# Shaping a nanobody against ribosomal protein bS20

The target is bS20, a protein of the bacterial small ribosomal subunit, here from the Terrabacteria group. The site is a mostly helical stretch where leucine, alanine and threonine lie among charged side chains.

Target sequence: MANSKSAEKRIRVSERRRQRNRPFRSSARTLVKKAELAITAGDQGAAEEAVLTATRTLDRVASKGIIHRNNAARRKSRLMKKFNALDVSSVSSSAQA

Starting nanobody (VHH): QVQLQESGGGLVQAGGSLRLSCAGSGRLDDSYTVAWFRQAPGKEREFVSSILLKGDITVYRDSVKGRFTIARDNAANAVYLQMNSLKPEDTAVYYCAATKGFGEYKYWGQGTQVTVSS

Folding the sequences together gives this model.
């Protein structure tokens, strides 16, 4: 009986925490996808702005404990690799994709 | 393999509006990214706008933000570009392009002419 009530309490607390953090995780995911989309478009200005916004948001949500630091670092690293490929080949990526 | 067909181009006065449509012969499901590019005579082709169909995530070139809207037309298996407050500098051949995932756009339409007179 007591174990059942403790399990129900943990489920309720976990769900409340998940609900609270959902807007921050969703925003970070959307901004990363937007940055990836901008890089694919080949527009240097849009890509740079979107990448900066995405990386700042990943750092913020990691500092708040909403996502793990390793997760944030991995996503930033993959995003920067794609952006640097655009930067190195700016002429070839300019709208020709 | 998807074939893309642009429509909706034409001649319009500055300040006017046009709506371009990009229809797919095959289904444009959520796995696609669709983009509009344009090329004016003597200039390089340039990005205008794109949409990732999963989640309708959009990107715009700075010079068209607030004037152009890219969106999915759920009923028509198409993506449209609503162009408002048109300027002579928007005159170009507009191309629709699509790809699955990220990287090189594999599928291209033939282009549609947009001419904005002053």
């Amino acid at each position: 009986m007591a174990n059942s009530k403790s399990a129900e309490k943990r489920i309720r607390v976990s769900e409340r925490r998940r609900q609270r953090n959902r807007p921050f995780r969703s925003s970070a995911r959307t901004l990363v996808k937007k940055a990836e989309l901008a890089i694919t478009a080949g527009d240097q200005g849009a890509a740079e702005e979107a990448v900066l916004t995405a990386t700042r948001t990943l750092d913020r949500v990691a500092s708040k404990g909403i996502i793990h630091r390793n997760n944030a670092a991995r996503r930033k690293s993959r995003l920067m690799k794609k952006f640097n490929a655009l930067d190195v080949s700016s002429v070839s990526s300019s709208a020709q994709a | 393999q998807v074939q893309l067909q642009e429509s909706g181009g034409g001649l319009v006065q500055a300040g006017g509006s046009l709506r371009l449509s990009c229809a797919g012969s095959g289904r444009l499901d959520d796995s696609y990214t669709v983009a509009w590019f344009r090329q004016a005579p003597g200039k390089e082709r340039e990005f205008v706008s794109s949409i990732l169909l999963k989640g309708d995530i959009t990107v715009y070139r700075d010079s068209v933000k607030g004037r152009f809207t890219i969106a999915r037309d759920n009923a028509a298996n198409a993506v449209y570009l609503q162009m408002n407050s048109l300027k002579p500098e928007d005159t170009a051949v507009y191309y629709c392009a699509a790809t699955k995932g990220f990287g090189e756009y594999k599928y291209w339409g033939q282009g549609t002419q947009v001419t904005v007179s002053s």

All structures and outcomes here are computed predictions, and none comes from an assay. Residues are numbered sequentially along each chain, not by an antibody scheme. Each candidate makes replacements in the current lead, the best nanobody so far.

## Methionine in place of Val59, isoleucine in place of Tyr105

Val59, in CDR2, rests against target Lys34, Leu37 and Ala38, while Tyr105, in CDR3, meets target Thr40. With both replaced, predicted binding goes down. No reliable bound arrangement emerges, and either replacement could be responsible.

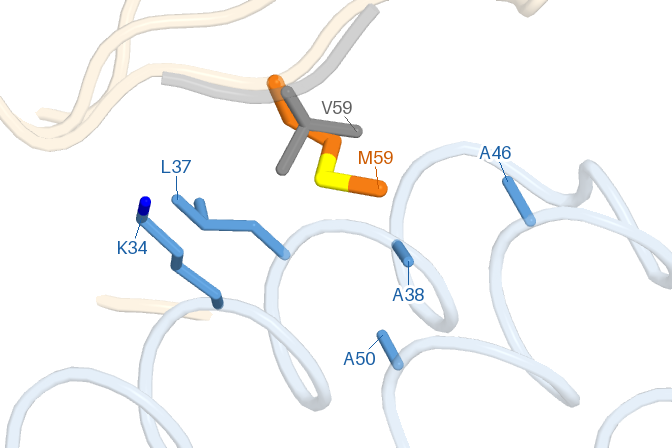
Methionine (orange) in place of Val59 (gray), with target residues including Lys34, Leu37 and Ala38 in blue. Each close-up shows one of several predicted models, with close polar atoms joined by dashes; some don't hold up in repeat predictions, and the text doesn't count them.

## Glutamate in place of Lys54, arginine in place of Gly103

Lys54, in CDR2, has no stable target contact, and Gly103, in CDR3, only grazes target Thr40. The pair gives a better predicted binder, which becomes the current lead.

Glu54 forms a salt bridge with target Lys33, Arg103 still only grazes Thr40, and binder Phe102 gains a backbone hydrogen bond to that threonine. Reversing a positive charge near a lysine plausibly helps, although this candidate cannot separate the two replacements.

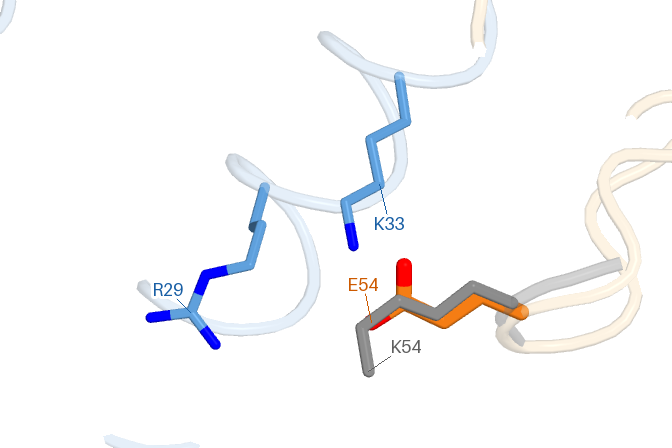
Glutamate in place of Lys54, with target Arg29 and Lys33.

## Leucine in place of Thr33, methionine in place of Ile51

Binder Thr33, in CDR1, lies against target Leu37, which Ile51 of CDR2 only brushes. Binding drops sharply in the model, and the candidate cannot be placed with confidence. Leucine may crowd Leu37, or methionine may disturb the support for CDR2.

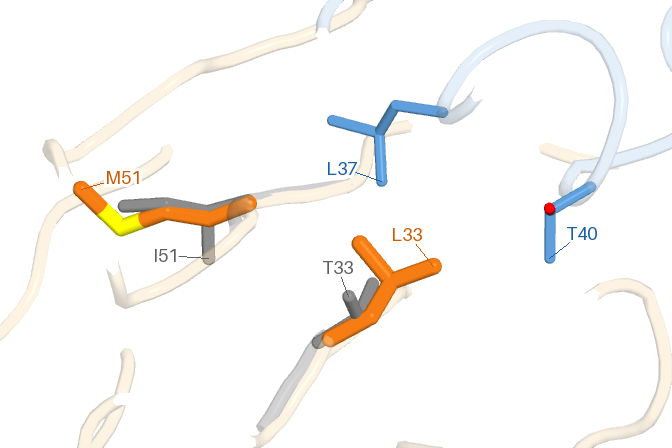
Leucine in place of Thr33 and methionine in place of Ile51, overlaid on the current lead's pose, with target Leu37 and Thr40.

## Tryptophan in place of Ser50, tyrosine in place of Ile57

Within CDR2, Ser50 contacts target Leu37, and Ile57 lies along target Thr30, Lys33 and Lys34. Predicted binding goes down steeply, leaving no dependable pose. Two aromatic rings probably demand more room than this closely fitted surface offers.

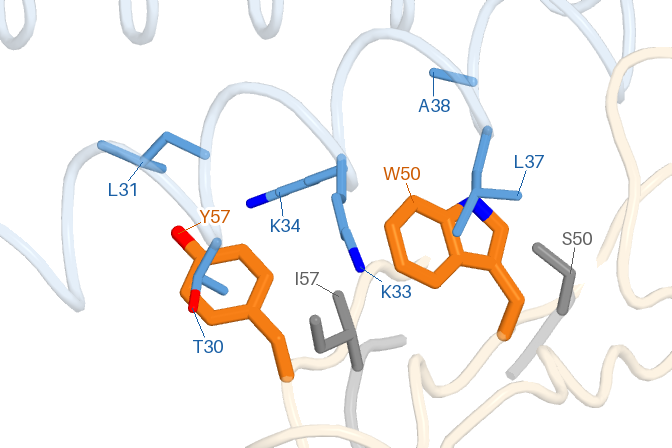
Tryptophan in place of Ser50 and tyrosine in place of Ile57, with target residues including Thr30, Lys33, Lys34 and Leu37.

## Alanine in place of Thr33

Binder Thr33 presses its branched side chain against target Leu37. Alanine makes a far better predicted binder and joins Glu54 and Arg103 in the current lead.

Ala33 scarcely reaches Leu37, so added contact does not explain the gain. A smaller side chain may let the target helix settle more comfortably, which would also fit the loss with the candidate carrying leucine here.

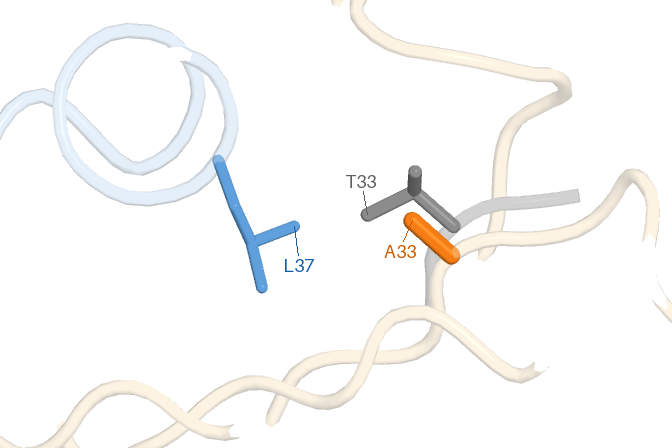
Alanine in place of Thr33, with target Leu37.

## Glycine in place of Asp56, arginine in place of Lys100

Neither Asp56 in CDR2 nor Lys100 in CDR3 keeps a contact with the target. Modelled binding holds about steady, and the pair is not adopted. The new residues make no lasting contact either, which likely explains the indifference.

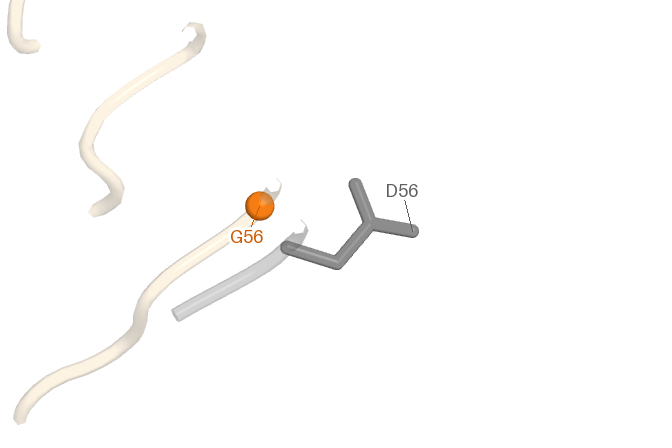
Glycine in place of Asp56, with no target residue near enough to draw.

## Arginine in place of Glu104

Glu104, in CDR3, has no consistent partner on the target. With its charge reversed, predicted binding stays roughly put, and the current lead stands. Arg104 also finds no partner, suggesting that charge matters little here.

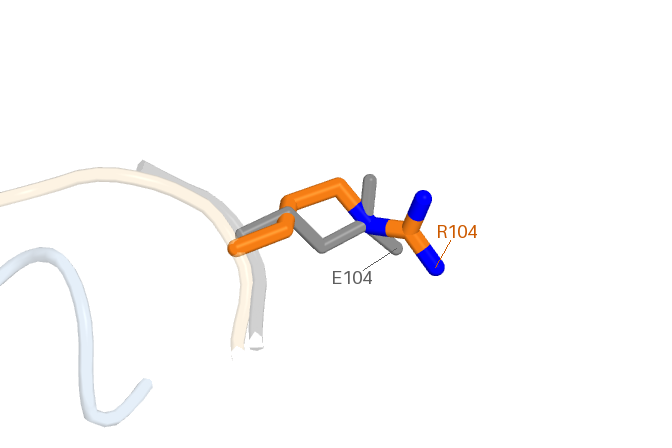
Arginine in place of Glu104, with no target residue within drawing range.

## Phenylalanine in place of Ser50, serine in place of Tyr105

Ser50 sits against target Leu37, and Tyr105 against target Thr40. The result is a much worse predicted binder with no trustworthy pose. Crowding at position 50, lost packing at position 105, or both could account for it.

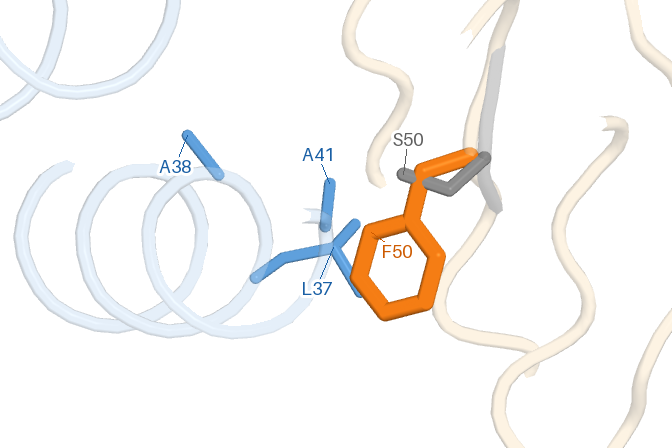
Phenylalanine in place of Ser50, overlaid on the current lead's pose, with target Leu37, Ala38 and Ala41.

## Glycine in place of Asp56

Asp56, which lacks a stable target contact, is now replaced alone. Binding holds about level in the model, and the current lead keeps its aspartate. Gly56 does not engage the target either, so this side chain appears to contribute little.

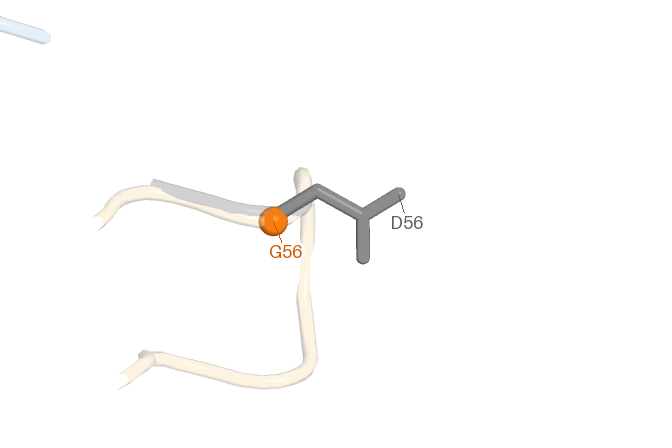
Glycine in place of Asp56, with no target residue close enough to show.

## Glutamate in place of Val59

Val59 nestles among target Lys34, Leu37 and Ala38. With glutamate, predicted binding goes down greatly, and no convincing complex emerges. Although Lys34 offers an opposite charge, burying a carboxylate against leucine and alanine probably costs more than any attraction repays.

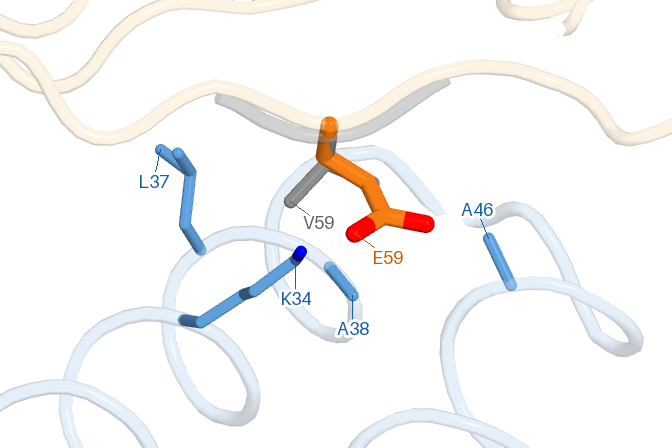
Glutamate in place of Val59, overlaid on the current lead's pose, with target Lys34, Leu37, Ala38 and Ala46.

## Arginine in place of Ser50

Ser50, which touches target Leu37, is the only residue changed. Arginine gives a far worse predicted binder whose placement is uncertain. Its charge may be unwelcome, but limited space is the simpler inference, since the candidates with tryptophan or phenylalanine here also fare poorly.

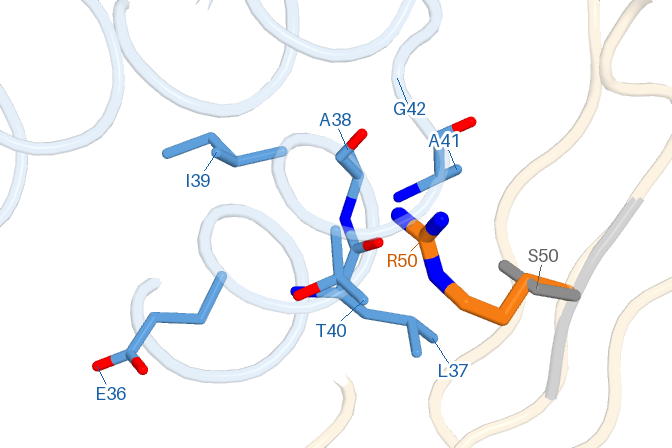
Arginine in place of Ser50, overlaid on the current lead's pose, with target Glu36 through Gly42.

## Isoleucine in place of Tyr105

Tyr105 leans on target Thr40. With this replacement alone, modelled binding drops sharply. Ile105 hardly reaches the threonine, suggesting that hydrophobic character is not enough without the length and broad face of tyrosine.

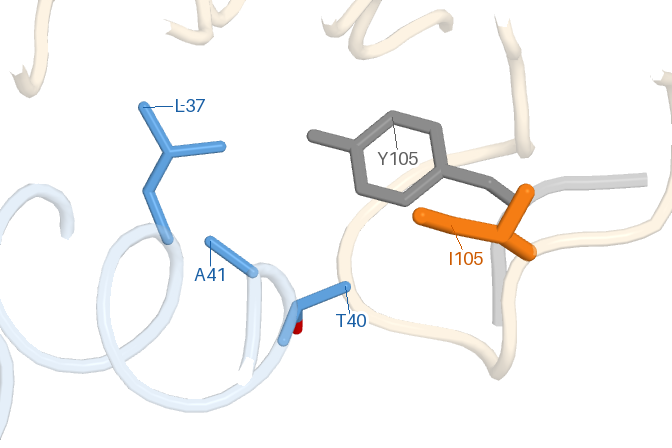
Isoleucine in place of Tyr105, with target Leu37, Thr40 and Ala41.

## Alanine in place of Glu54

Glu54 holds the salt bridge to target Lys33. With alanine, predicted binding goes down. Ala54 has no stable target contact, and because binder Arg103 remains, the comparison supports a contribution from the glutamate itself.

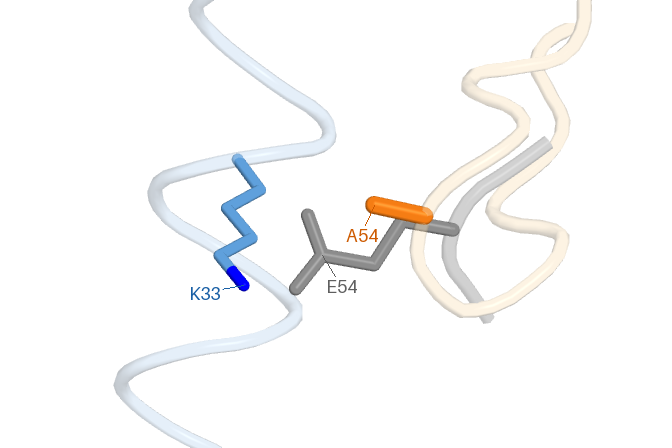
Alanine in place of Glu54, with target Lys33.

## Alanine in place of Glu54, asparagine in place of Lys100

Glu54 pairs with target Lys33, whereas Lys100 has no regular target partner. Together the replacements make a far worse predicted binder, with no reliable pose. The contacts do not explain why the loss exceeds that from alanine alone, though asparagine might alter the shape of CDR3.

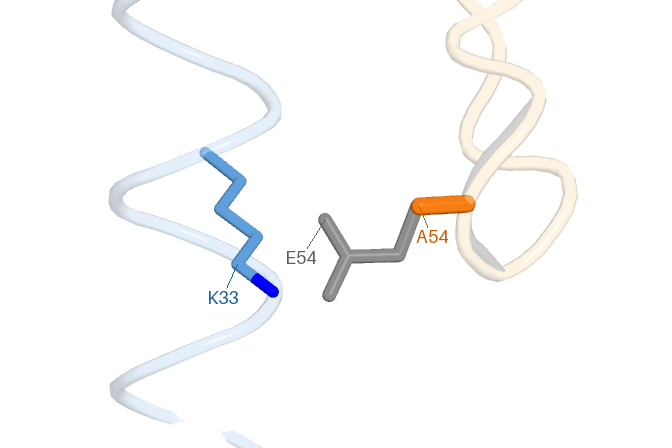
Alanine in place of Glu54, overlaid on the current lead's pose, with target Lys33.

## Leucine in place of Val59, glutamine in place of Phe102

Val59 contacts target Lys34, Leu37 and Ala38. Phe102, in CDR3, covers target Lys33, Glu36 and Leu37 and has a backbone hydrogen bond to Thr40. Computed binding drops steeply.

Leu59 loses the contact with Lys34, and Gln102 keeps only the hydrogen bond. Binder Ile57 also parts from target Thr30, and binder Lys65 loses its salt bridge with target Glu49. The wider interface seems to shift, but neither replacement can be singled out.

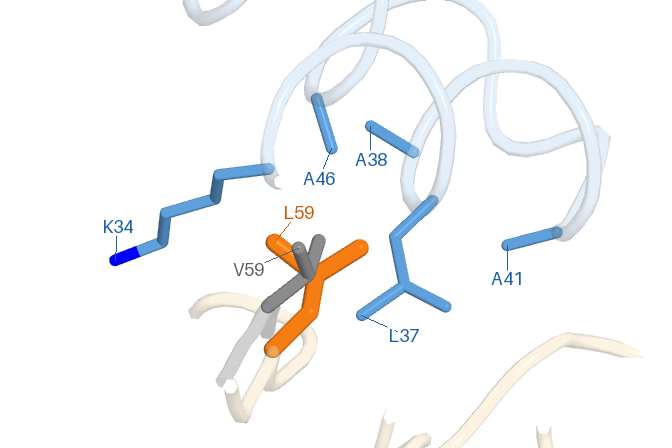
Leucine in place of Val59, with target residues including Lys34, Leu37 and Ala38.

## Asparagine in place of Tyr105

Tyr105 sets a large aromatic side chain against target Thr40. With asparagine, predicted binding goes far down, and the bound arrangement is unresolved. Like isoleucine and serine, asparagine is probably too short to stand in for the ring.

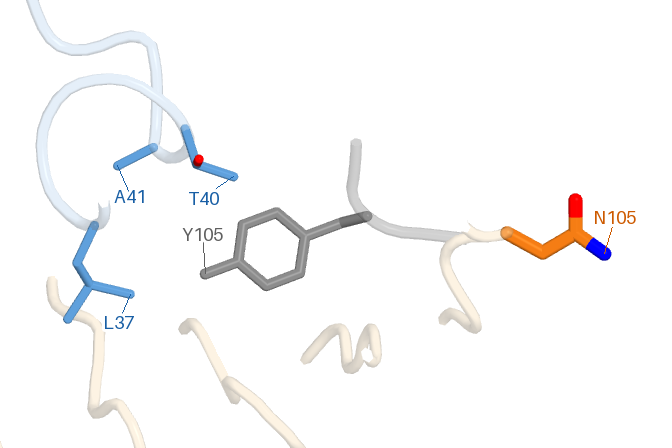
Asparagine in place of Tyr105, overlaid on the current lead's pose, with target Leu37, Thr40 and Ala41.

## The resulting design

The best design overall has alanine in place of Thr33, glutamate in place of Lys54 and arginine in place of Gly103. It is predicted to bind far better than the starting nanobody, with moderate confidence in the modelled interface.

Final sequence: QVQLQESGGGLVQAGGSLRLSCAGSGRLDDSYAVAWFRQAPGKEREFVSSILLEGDITVYRDSVKGRFTIARDNAANAVYLQMNSLKPEDTAVYYCAATKGFREYKYWGQGTQVTVSS

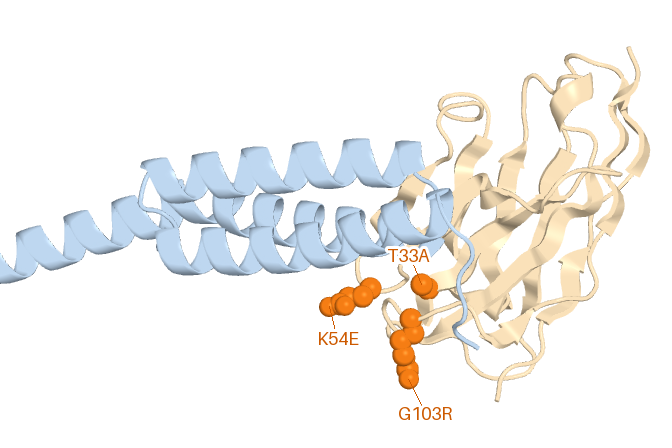
The final complex, with the target pale blue, the binder pale orange, and binder Ala33, Glu54 and Arg103 side chains as orange spheres.

## What this target wants from a binder

The predictions favor a close fit around target Leu37, supplied by binder Ser50, Leu52, Val59 and Phe102, with Ile57 alongside. They prefer small side chains at binder positions 33 and 50, an acidic one at 54 facing target Lys33, and tyrosine at 105 against target Thr40. They also support a compact nonpolar residue at 59 and an aromatic ring at 102, although the latter is never replaced alone.

The modelled framework adds contacts that no candidate tests: binder Phe47 meets target Ala41 and Asp43, while binder Arg61 and Lys65 form salt bridges with target Asp43 and Glu49, respectively. Binder positions 56 and 104 tolerate the replacements tried, and the separate value of Arg103 is unknown.

The predictions argue against bulk at binder position 50, a buried charge at 59, loss of the acid at 54 and shorter side chains at 105.